Researcher: The target is a GCN5-related N-acetyltransferase from Pseudomonadota. Its site spans helices, strands and loops, mixing aromatic and charged side chains, and the binder is a 67-residue helical minibinder.

Target sequence: MSKNLEPQLIPATGDDYSTIQNLARFYVYDMSRYCGFLPDWECPEDGLYEAYDFKSYFIEKDRYPFLIRVNNELAGFVLVNKVGFIPDIDWNVGEFFITAKFQHRGIGQKIAQQLWQRYPGKWQVSVLPQNESGLQFWRKTINKFTKNQFNETTKKVAYDANNPRIIFSFTT

Starting binder: MRREDLSLEELGIRALRRYARRHPGARDDEAVRFLEELEEDPEAAVVRFIERQPSFLRSLAAVLEEA

Folding the sequences together gives this model.
Amino acid sequence: MSKNLEPQLIPATGDDYSTIQNLARFYVYDMSRYCGFLPDWECPEDGLYEAYDFKSYFIEKDRYPFLIRVNNELAGFVLVNKVGFIPDIDWNVGEFFITAKFQHRGIGQKIAQQLWQRYPGKWQVSVLPQNESGLQFWRKTINKFTKNQFNETTKKVAYDANNPRIIFSFTT
Amino acid sequence: MRREDLSLEELGIRALRRYARRHPGARDDEAVRFLEELEEDPEAAVVRFIERQPSFLRSLAAVLEEA
Repeated sequence: MSKNLEPQLIPATGDDYSTIQNLARFYVYDMSRYCGFLPDWECPEDGLYEAYDFKSYFIEKDRYPFLIRVNNELAGFVLVNKVGFIPDIDWNVGEFFITAKFQHRGIGQKIAQQLWQRYPGKWQVSVLPQNESGLQFWRKTINKFTKNQFNETTKKVAYDANNPRIIFSFTT
Repeated sequence: MRREDLSLEELGIRALRRYARRHPGARDDEAVRFLEELEEDPEAAVVRFIERQPSFLRSLAAVLEEA
């Protein structure tokens, strides 16, 4: 009899910084599946994908890091902040990563539901259009959670004009 | 358009574009924060971004050398 895959969303502490930075390289690798054809996303010559340094999530207020565990196994991370691309948001999903073993098993949807139930308010999620699987995941997950009560818009950004962002917003 | 006519705000935006092209995982939320800070106080915005991401200094230096 197989165990139920019930994920836990666990607030991270400074002791988890190096763990999240290690996972972040695999997150970049995973994103290279669709972003890897954009300029400057090539695999580095030494083979070591460079992750963004998320140290702000461990030293600043309004930055909320989480680990994901499934049956006590490390399964990913979520990084939440309050930076709005649109007005009057309370929360932004900054980063959302599930390890390969646990992808496509409903775990991401369950974690997103826990996150939005635990932290009510106006949420924002932004997605690159090249990330077709992420776009499908967020649209489906947000639609299911909000019963189709969400806004979806497209926004051009000054530093990357050729790749407009798809922005979801909703209240929980 | 000549380099000595560019404001630090304009140079910051150019450096951000260069940084984003060169670093996979440069994040939109940090870029948005930087742009908001840059509009208010360009010098402080640049210092804070370098503190958060030291590699941004290389992108800024490259833009300044082109001037």

Modeller: The structures are computed, so every effect on binding is a prediction rather than a measurement. At the start, the binder's first two helices lie against target Tyr52 and Tyr159, and the loop between them reaches target Trp41. Each variant is made from, and compared with, the best design so far, called the template.

Researcher: What does R22K do in the binder's first helix?

Modeller: It is predicted to be neutral, so the template stays. Arginine and lysine both only graze target Asp40, and the positive charge is preserved.

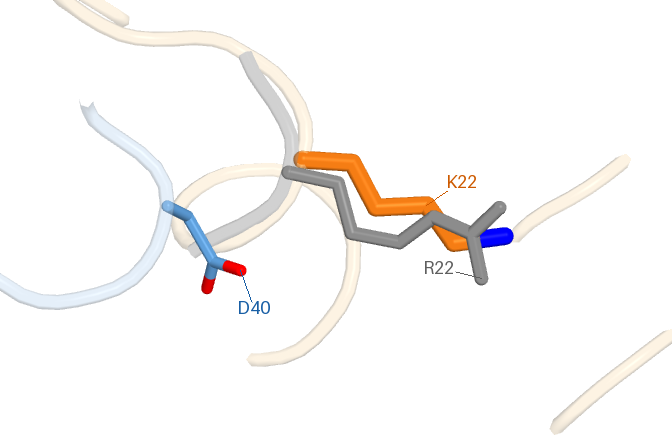
R22K beside target Asp40, with the old side chain gray, the new one orange and target residues blue. Each close-up shows one of several predicted models, with close polar atoms joined by dashes; only those that persist from model to model count as bonds in the text.

Researcher: And P54I, in the fourth helix?

Modeller: This variant is a poorer predicted binder and is dropped. Binder Pro54 only brushes target Lys55. With isoleucine, the binder cannot be placed reliably on the target, so contacts cannot explain the loss.

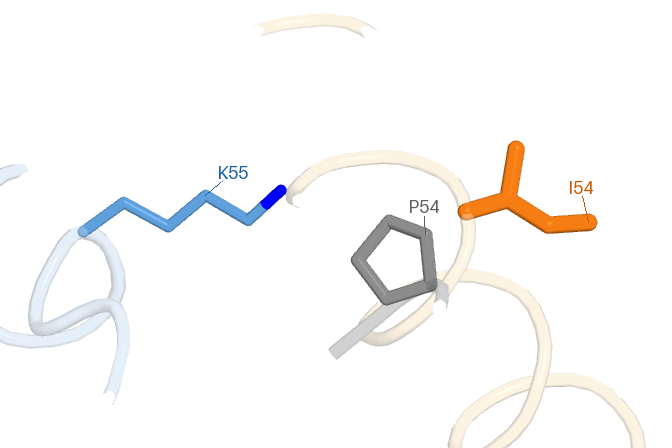
P54I near target Lys55, with the variant laid onto the template's pose.

Researcher: What about L35K, in the second helix?

Modeller: Predicted binding is about the same, and leucine stays. Binder Leu35 rests against target Tyr159, whereas lysine just skims target Ala158. Binder Val32 also loses target Phe85, while the salt bridge to target Arg63 passes from binder Glu30 to Asp29.

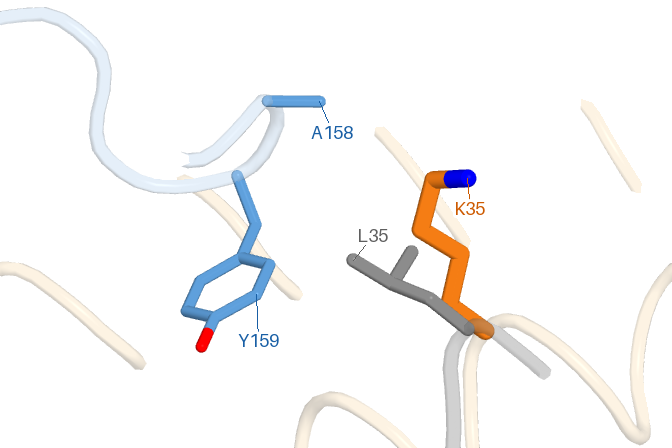
L35K with target Ala158 and Tyr159.

Researcher: How does R17Y fare in the first helix?

Modeller: It is computed to be neutral and is not kept. Binder Arg17 lies against target Tyr159 and hydrogen-bonds to the backbone of target Ala158. Tyrosine gives up that bond but contacts target Tyr159 and Asp160, which may compensate.

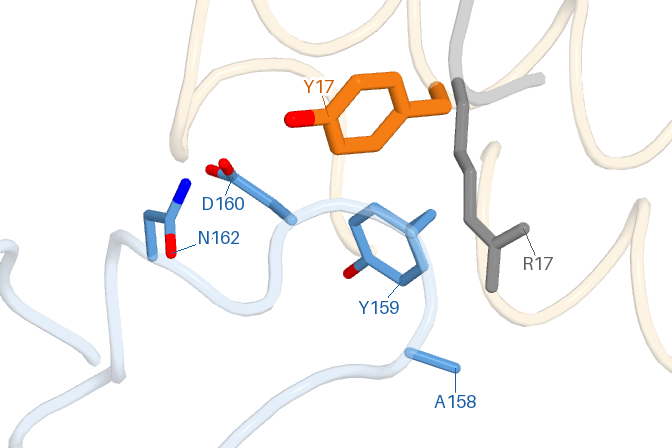
R17Y with target Ala158, Tyr159, Asp160 and Asn162.

Researcher: What happens with L35E?

Modeller: This too is predicted to be neutral, leaving the template as it is. Glutamate leans on target Tyr159 as leucine does. With either charge tolerated, binder position 35 seems not to need a hydrophobic side chain.

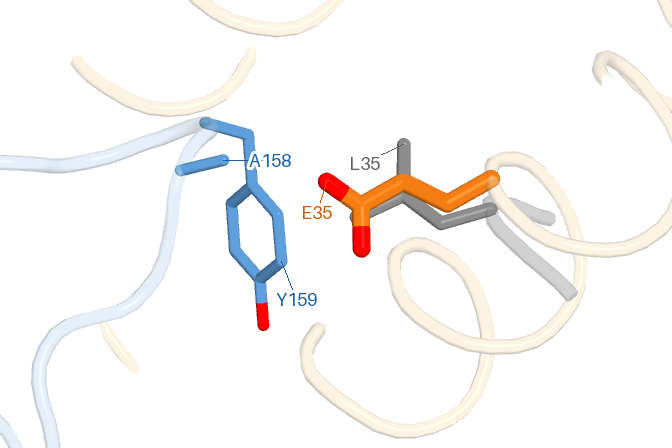
L35E beside target Ala158 and Tyr159.

Researcher: And D29W, early in the second helix?

Modeller: It is neither a better nor a poorer predicted binder, so aspartate stays. Binder Asp29 contacts target Asn81 and Val83, hydrogen-bonding to the former, but sits near the like charge of target Glu95. Tryptophan removes that charge, hydrogen-bonds to target Tyr57 instead and also reaches target Arg63, which loses its salt bridge to binder Glu30. The gains and losses may cancel.

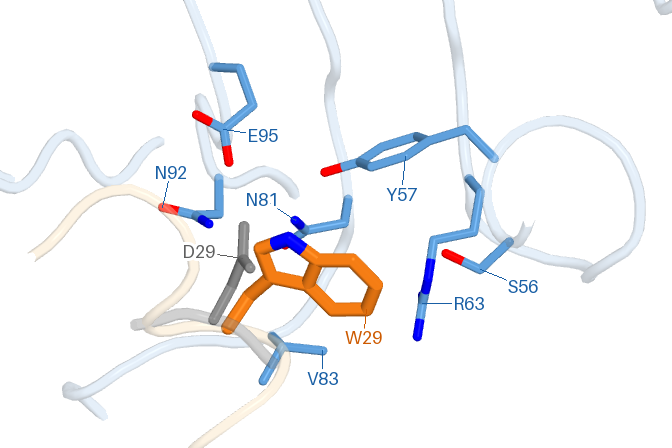
D29W among target Tyr57, Arg63, Asn81, Val83 and Glu95.

Researcher: What about R27Y, in the loop after the first helix, with E51D in the third helix?

Modeller: The pair is predicted to be neutral and is not carried forward. Tyrosine lies against target Tyr52 as arginine does. Binder residue 51 hydrogen-bonds to target Lys55 through its backbone, and that bond survives the shorter side chain.

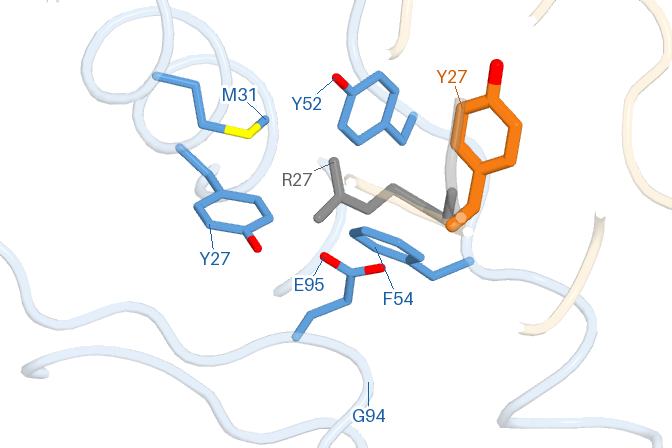
R27Y with target Tyr27, Met31, Tyr52, Phe54 and Glu95.

Researcher: What does R27G do?

Modeller: It is predicted to improve binding, and this variant becomes the template. The arginine's contact with target Tyr52 goes, but the backbone of binder Gly27 now hydrogen-bonds to target Glu95. Arginine and tyrosine are both bulky, so glycine's small size and flexibility may let the loop settle closer. Binder Asp29 gains a salt bridge to target Arg63, though neutral variants show that too.

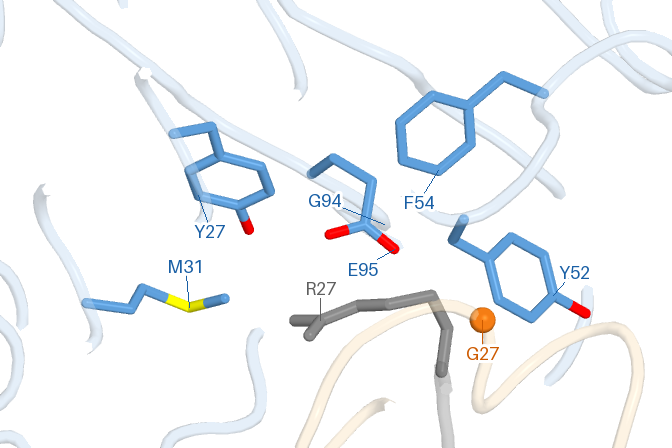
R27G with target Tyr27, Met31, Tyr52, Phe54 and Glu95.

Researcher: How about G25W in that loop, with Q53F in the loop before the fourth helix?

Modeller: Together they are computed to be unfavorable, and neither is kept. Binder Gly25 makes only glancing contacts, while tryptophan presses against target Val28, Met31, Trp41, Ala51 and Tyr52. However, binder Gly27 loses its bond to target Glu95. Binder Phe53 still meets target Tyr52 but lacks glutamine's hydrogen bond to the backbone of target Asp53. Lost polar contacts may outweigh the added packing, and either change could be responsible.

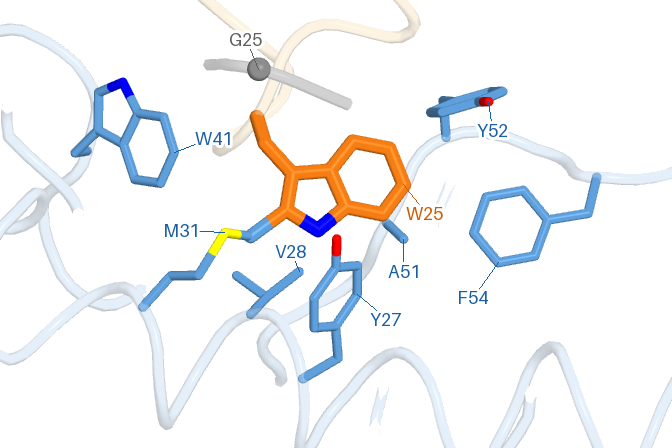
G25W among target Val28, Met31, Trp41, Ala51 and Tyr52.

Researcher: And P24F in the first loop, with R33K in the second helix?

Modeller: This pair is predicted to impair binding and is set aside. Binder Pro24 touches target Leu38 and Trp41 in the template, while phenylalanine touches target Val28 and Trp41. Lysine keeps arginine's salt bridge to target Glu60. Binder Tyr19 loses target Tyr52, which may reflect a shifted loop, but the effects of the two changes cannot be separated.

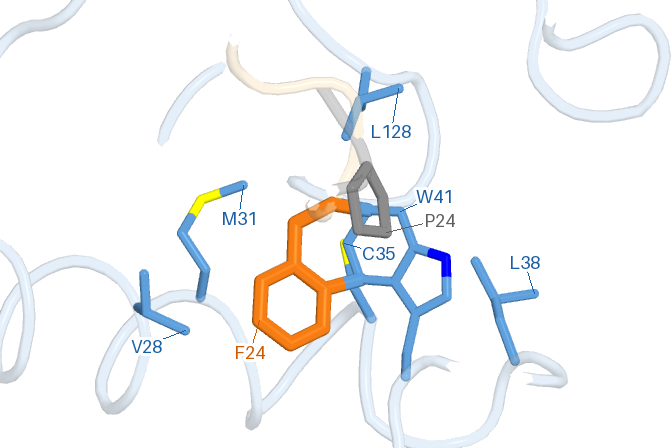
P24F near target Val28, Met31, Leu38 and Trp41.

Researcher: What is the effect of L16W, in the first helix?

Modeller: It is predicted to be deleterious, so leucine stays. Both side chains rest on target Tyr159, but with tryptophan, binder Val32 loses target Phe85. The large ring may disturb neighboring packing, although neutral variants lose that contact too, so the explanation is incomplete.

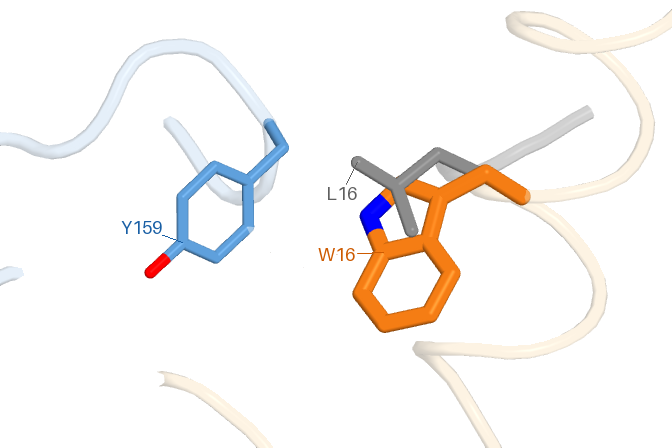
L16W against target Tyr159.

Researcher: What about D28W, at the start of the second helix?

Modeller: That variant is a far poorer predicted binder and is discarded. Binder Asp28 sits against target Phe85 and Tyr159, hydrogen-bonds to that tyrosine and forms a salt bridge with target Arg165. Tryptophan contacts target Phe85 and Val157 but makes neither polar interaction, and binder Arg17 loses its hold on target Ala158 and Tyr159. This spot appears to suit a small, negatively charged group.

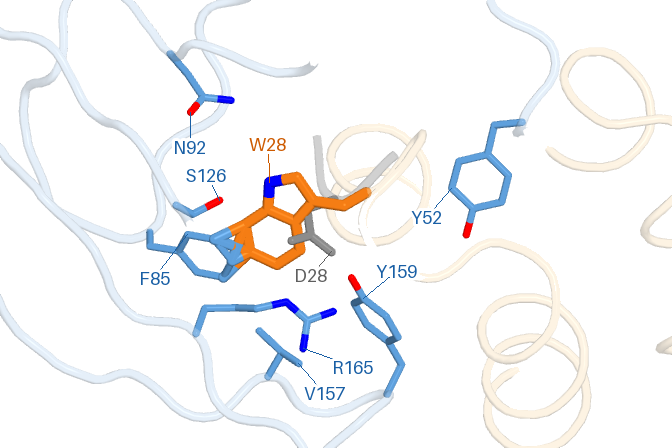
D28W among target Phe85, Val157, Tyr159 and Arg165.

Researcher: How does A20H fare in the first helix?

Modeller: It is computed to be favorable and joins Gly27 in the template. Binder Ala20 scarcely reaches target Tyr159. Histidine hydrogen-bonds to target Tyr52 and Arg165 and fits against target Tyr52, Tyr159 and Asp160. Its polar ring probably fills unused space while linking separate loops of the target.

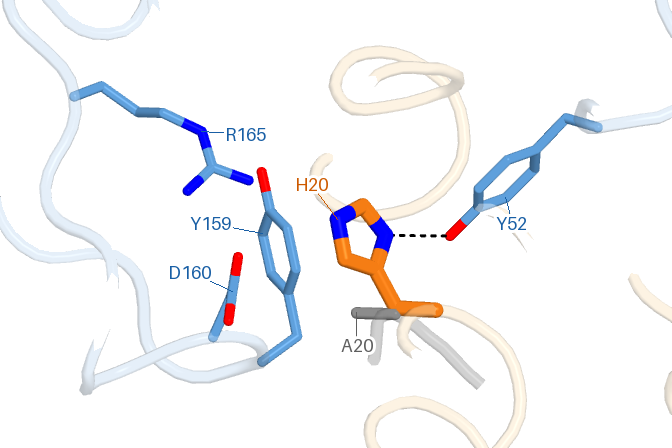
A20H with target Tyr52, Tyr159, Asp160 and Arg165.

Researcher: And D28L?

Modeller: It is predicted to impair binding severely, so aspartate stays. Leucine preserves the packing against target Phe85 and Tyr159, but loses the hydrogen bond to that tyrosine and the salt bridge to target Arg165. Tryptophan loses the same interactions, which suggests that packing cannot replace the carboxylate.

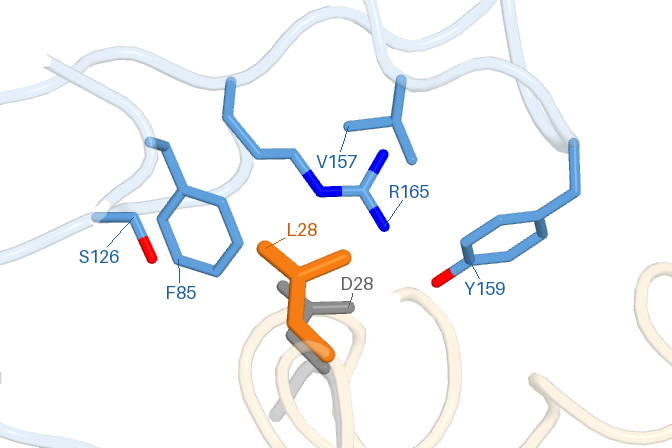
D28L among target Phe85, Val157, Tyr159 and Arg165.

Researcher: What about Y19F in the first helix, with A26T in the following loop?

Modeller: The pair is predicted to be beneficial, and both enter the template. Phenylalanine keeps tyrosine's contact with target Tyr52. Binder Ala26 only grazes its surroundings, whereas threonine nestles against target Tyr27, Ala51, Phe54 and Glu95 and hydrogen-bonds to the backbone of target Tyr52. Its methyl and hydroxyl groups seem suited to this partly polar recess, but neither change is tested alone, so the credit belongs to the pair.

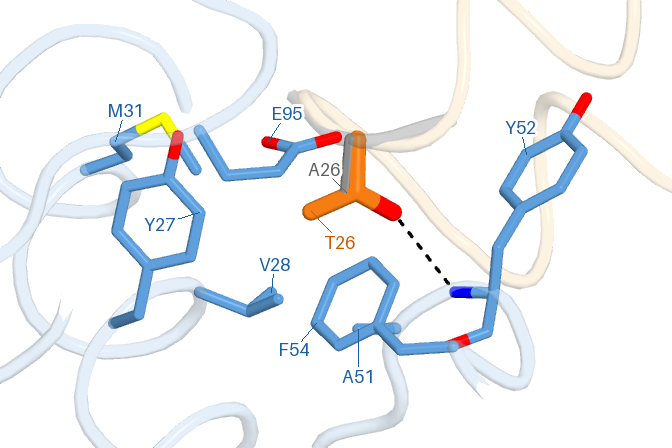
A26T among target Tyr27, Ala51, Tyr52, Phe54 and Glu95.

Researcher: What do H23R and P24R do together in that loop?

Modeller: They are computed to be neutral and are not kept. Binder Arg23 retains histidine's contacts with target Glu50, Ala51 and Tyr52 and adds a salt bridge to that glutamate. Binder Arg24 keeps proline's contact with target Trp41, loses target Val28, and gains a salt bridge to target Asp160 and a hydrogen bond to the backbone of target Pro39. The cost of desolvating and ordering long, charged side chains may offset these gains.

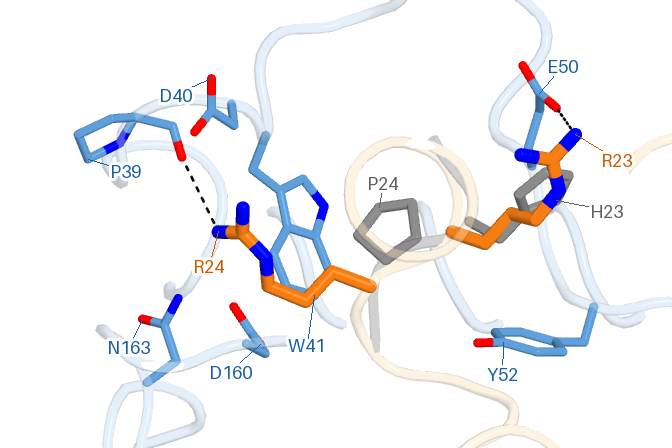
H23R and P24R with target Pro39, Trp41, Glu50, Tyr52 and Asp160.

Researcher: And A45G, in the third helix?

Modeller: Predicted binding is essentially unchanged, and alanine stays. Neither residue makes a lasting contact with the target.

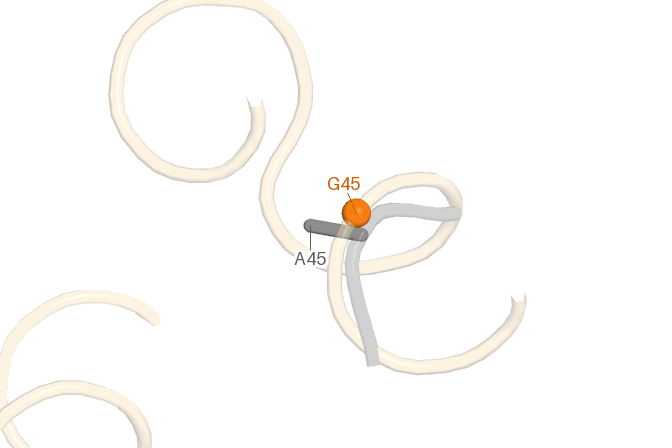
A45G, with no target residue close enough to be drawn.

Researcher: Which design is best overall?

Modeller: The one carrying Y19F, A20H, A26T and R27G. It is a far better predicted binder than the starting design, and its interface is modelled with confidence.

Final binder: MRREDLSLEELGIRALRRFHRRHPGTGDDEAVRFLEELEEDPEAAVVRFIERQPSFLRSLAAVLEEA

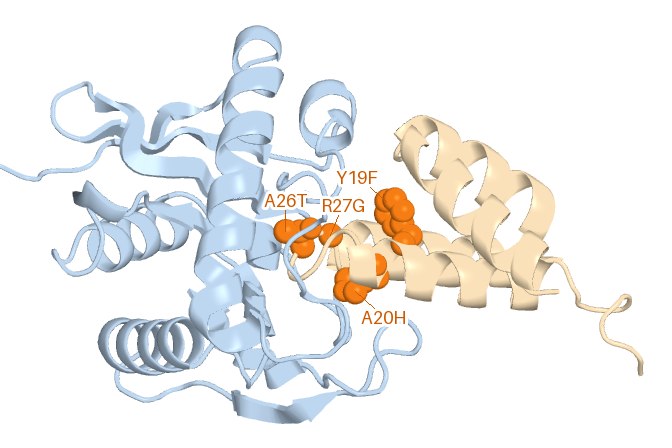
The final complex, with the target pale blue, the binder pale orange and side chains that differ from the start as orange spheres.

Researcher: What does this target want from a binder?

Modeller: The predictions favor compact residues with well-placed polar groups, from the end of the first helix to the start of the second. The clearest preference is for aspartate at binder position 28, facing target Tyr159 and Arg165. They also favor histidine at 20, bridging target Tyr52 and Arg165, and glycine at 27, whose backbone reaches target Glu95. Threonine at 26 and phenylalanine at 19 are favored as a pair.

Around these, binder Leu16, Arg17, Ala31, Val32 and Leu35 surround target Tyr159, although position 17 tolerates tyrosine and position 35 either charge. Binder Arg21, Asp29 and Arg33 form salt bridges with target Asp40, Arg63 and Glu60, respectively, but further salt bridges from positions 23 and 24 bring no predicted gain.

The predictions argue against hydrophobic replacements for binder Asp28 above all, and also against tryptophan at 16 and isoleucine at 54. Large aromatics at 24, 25 and 53 are suspect, though each appears only alongside another change. At this site, extra bulk is a poor predicted trade for the hydrogen bonds around the binder's first loop.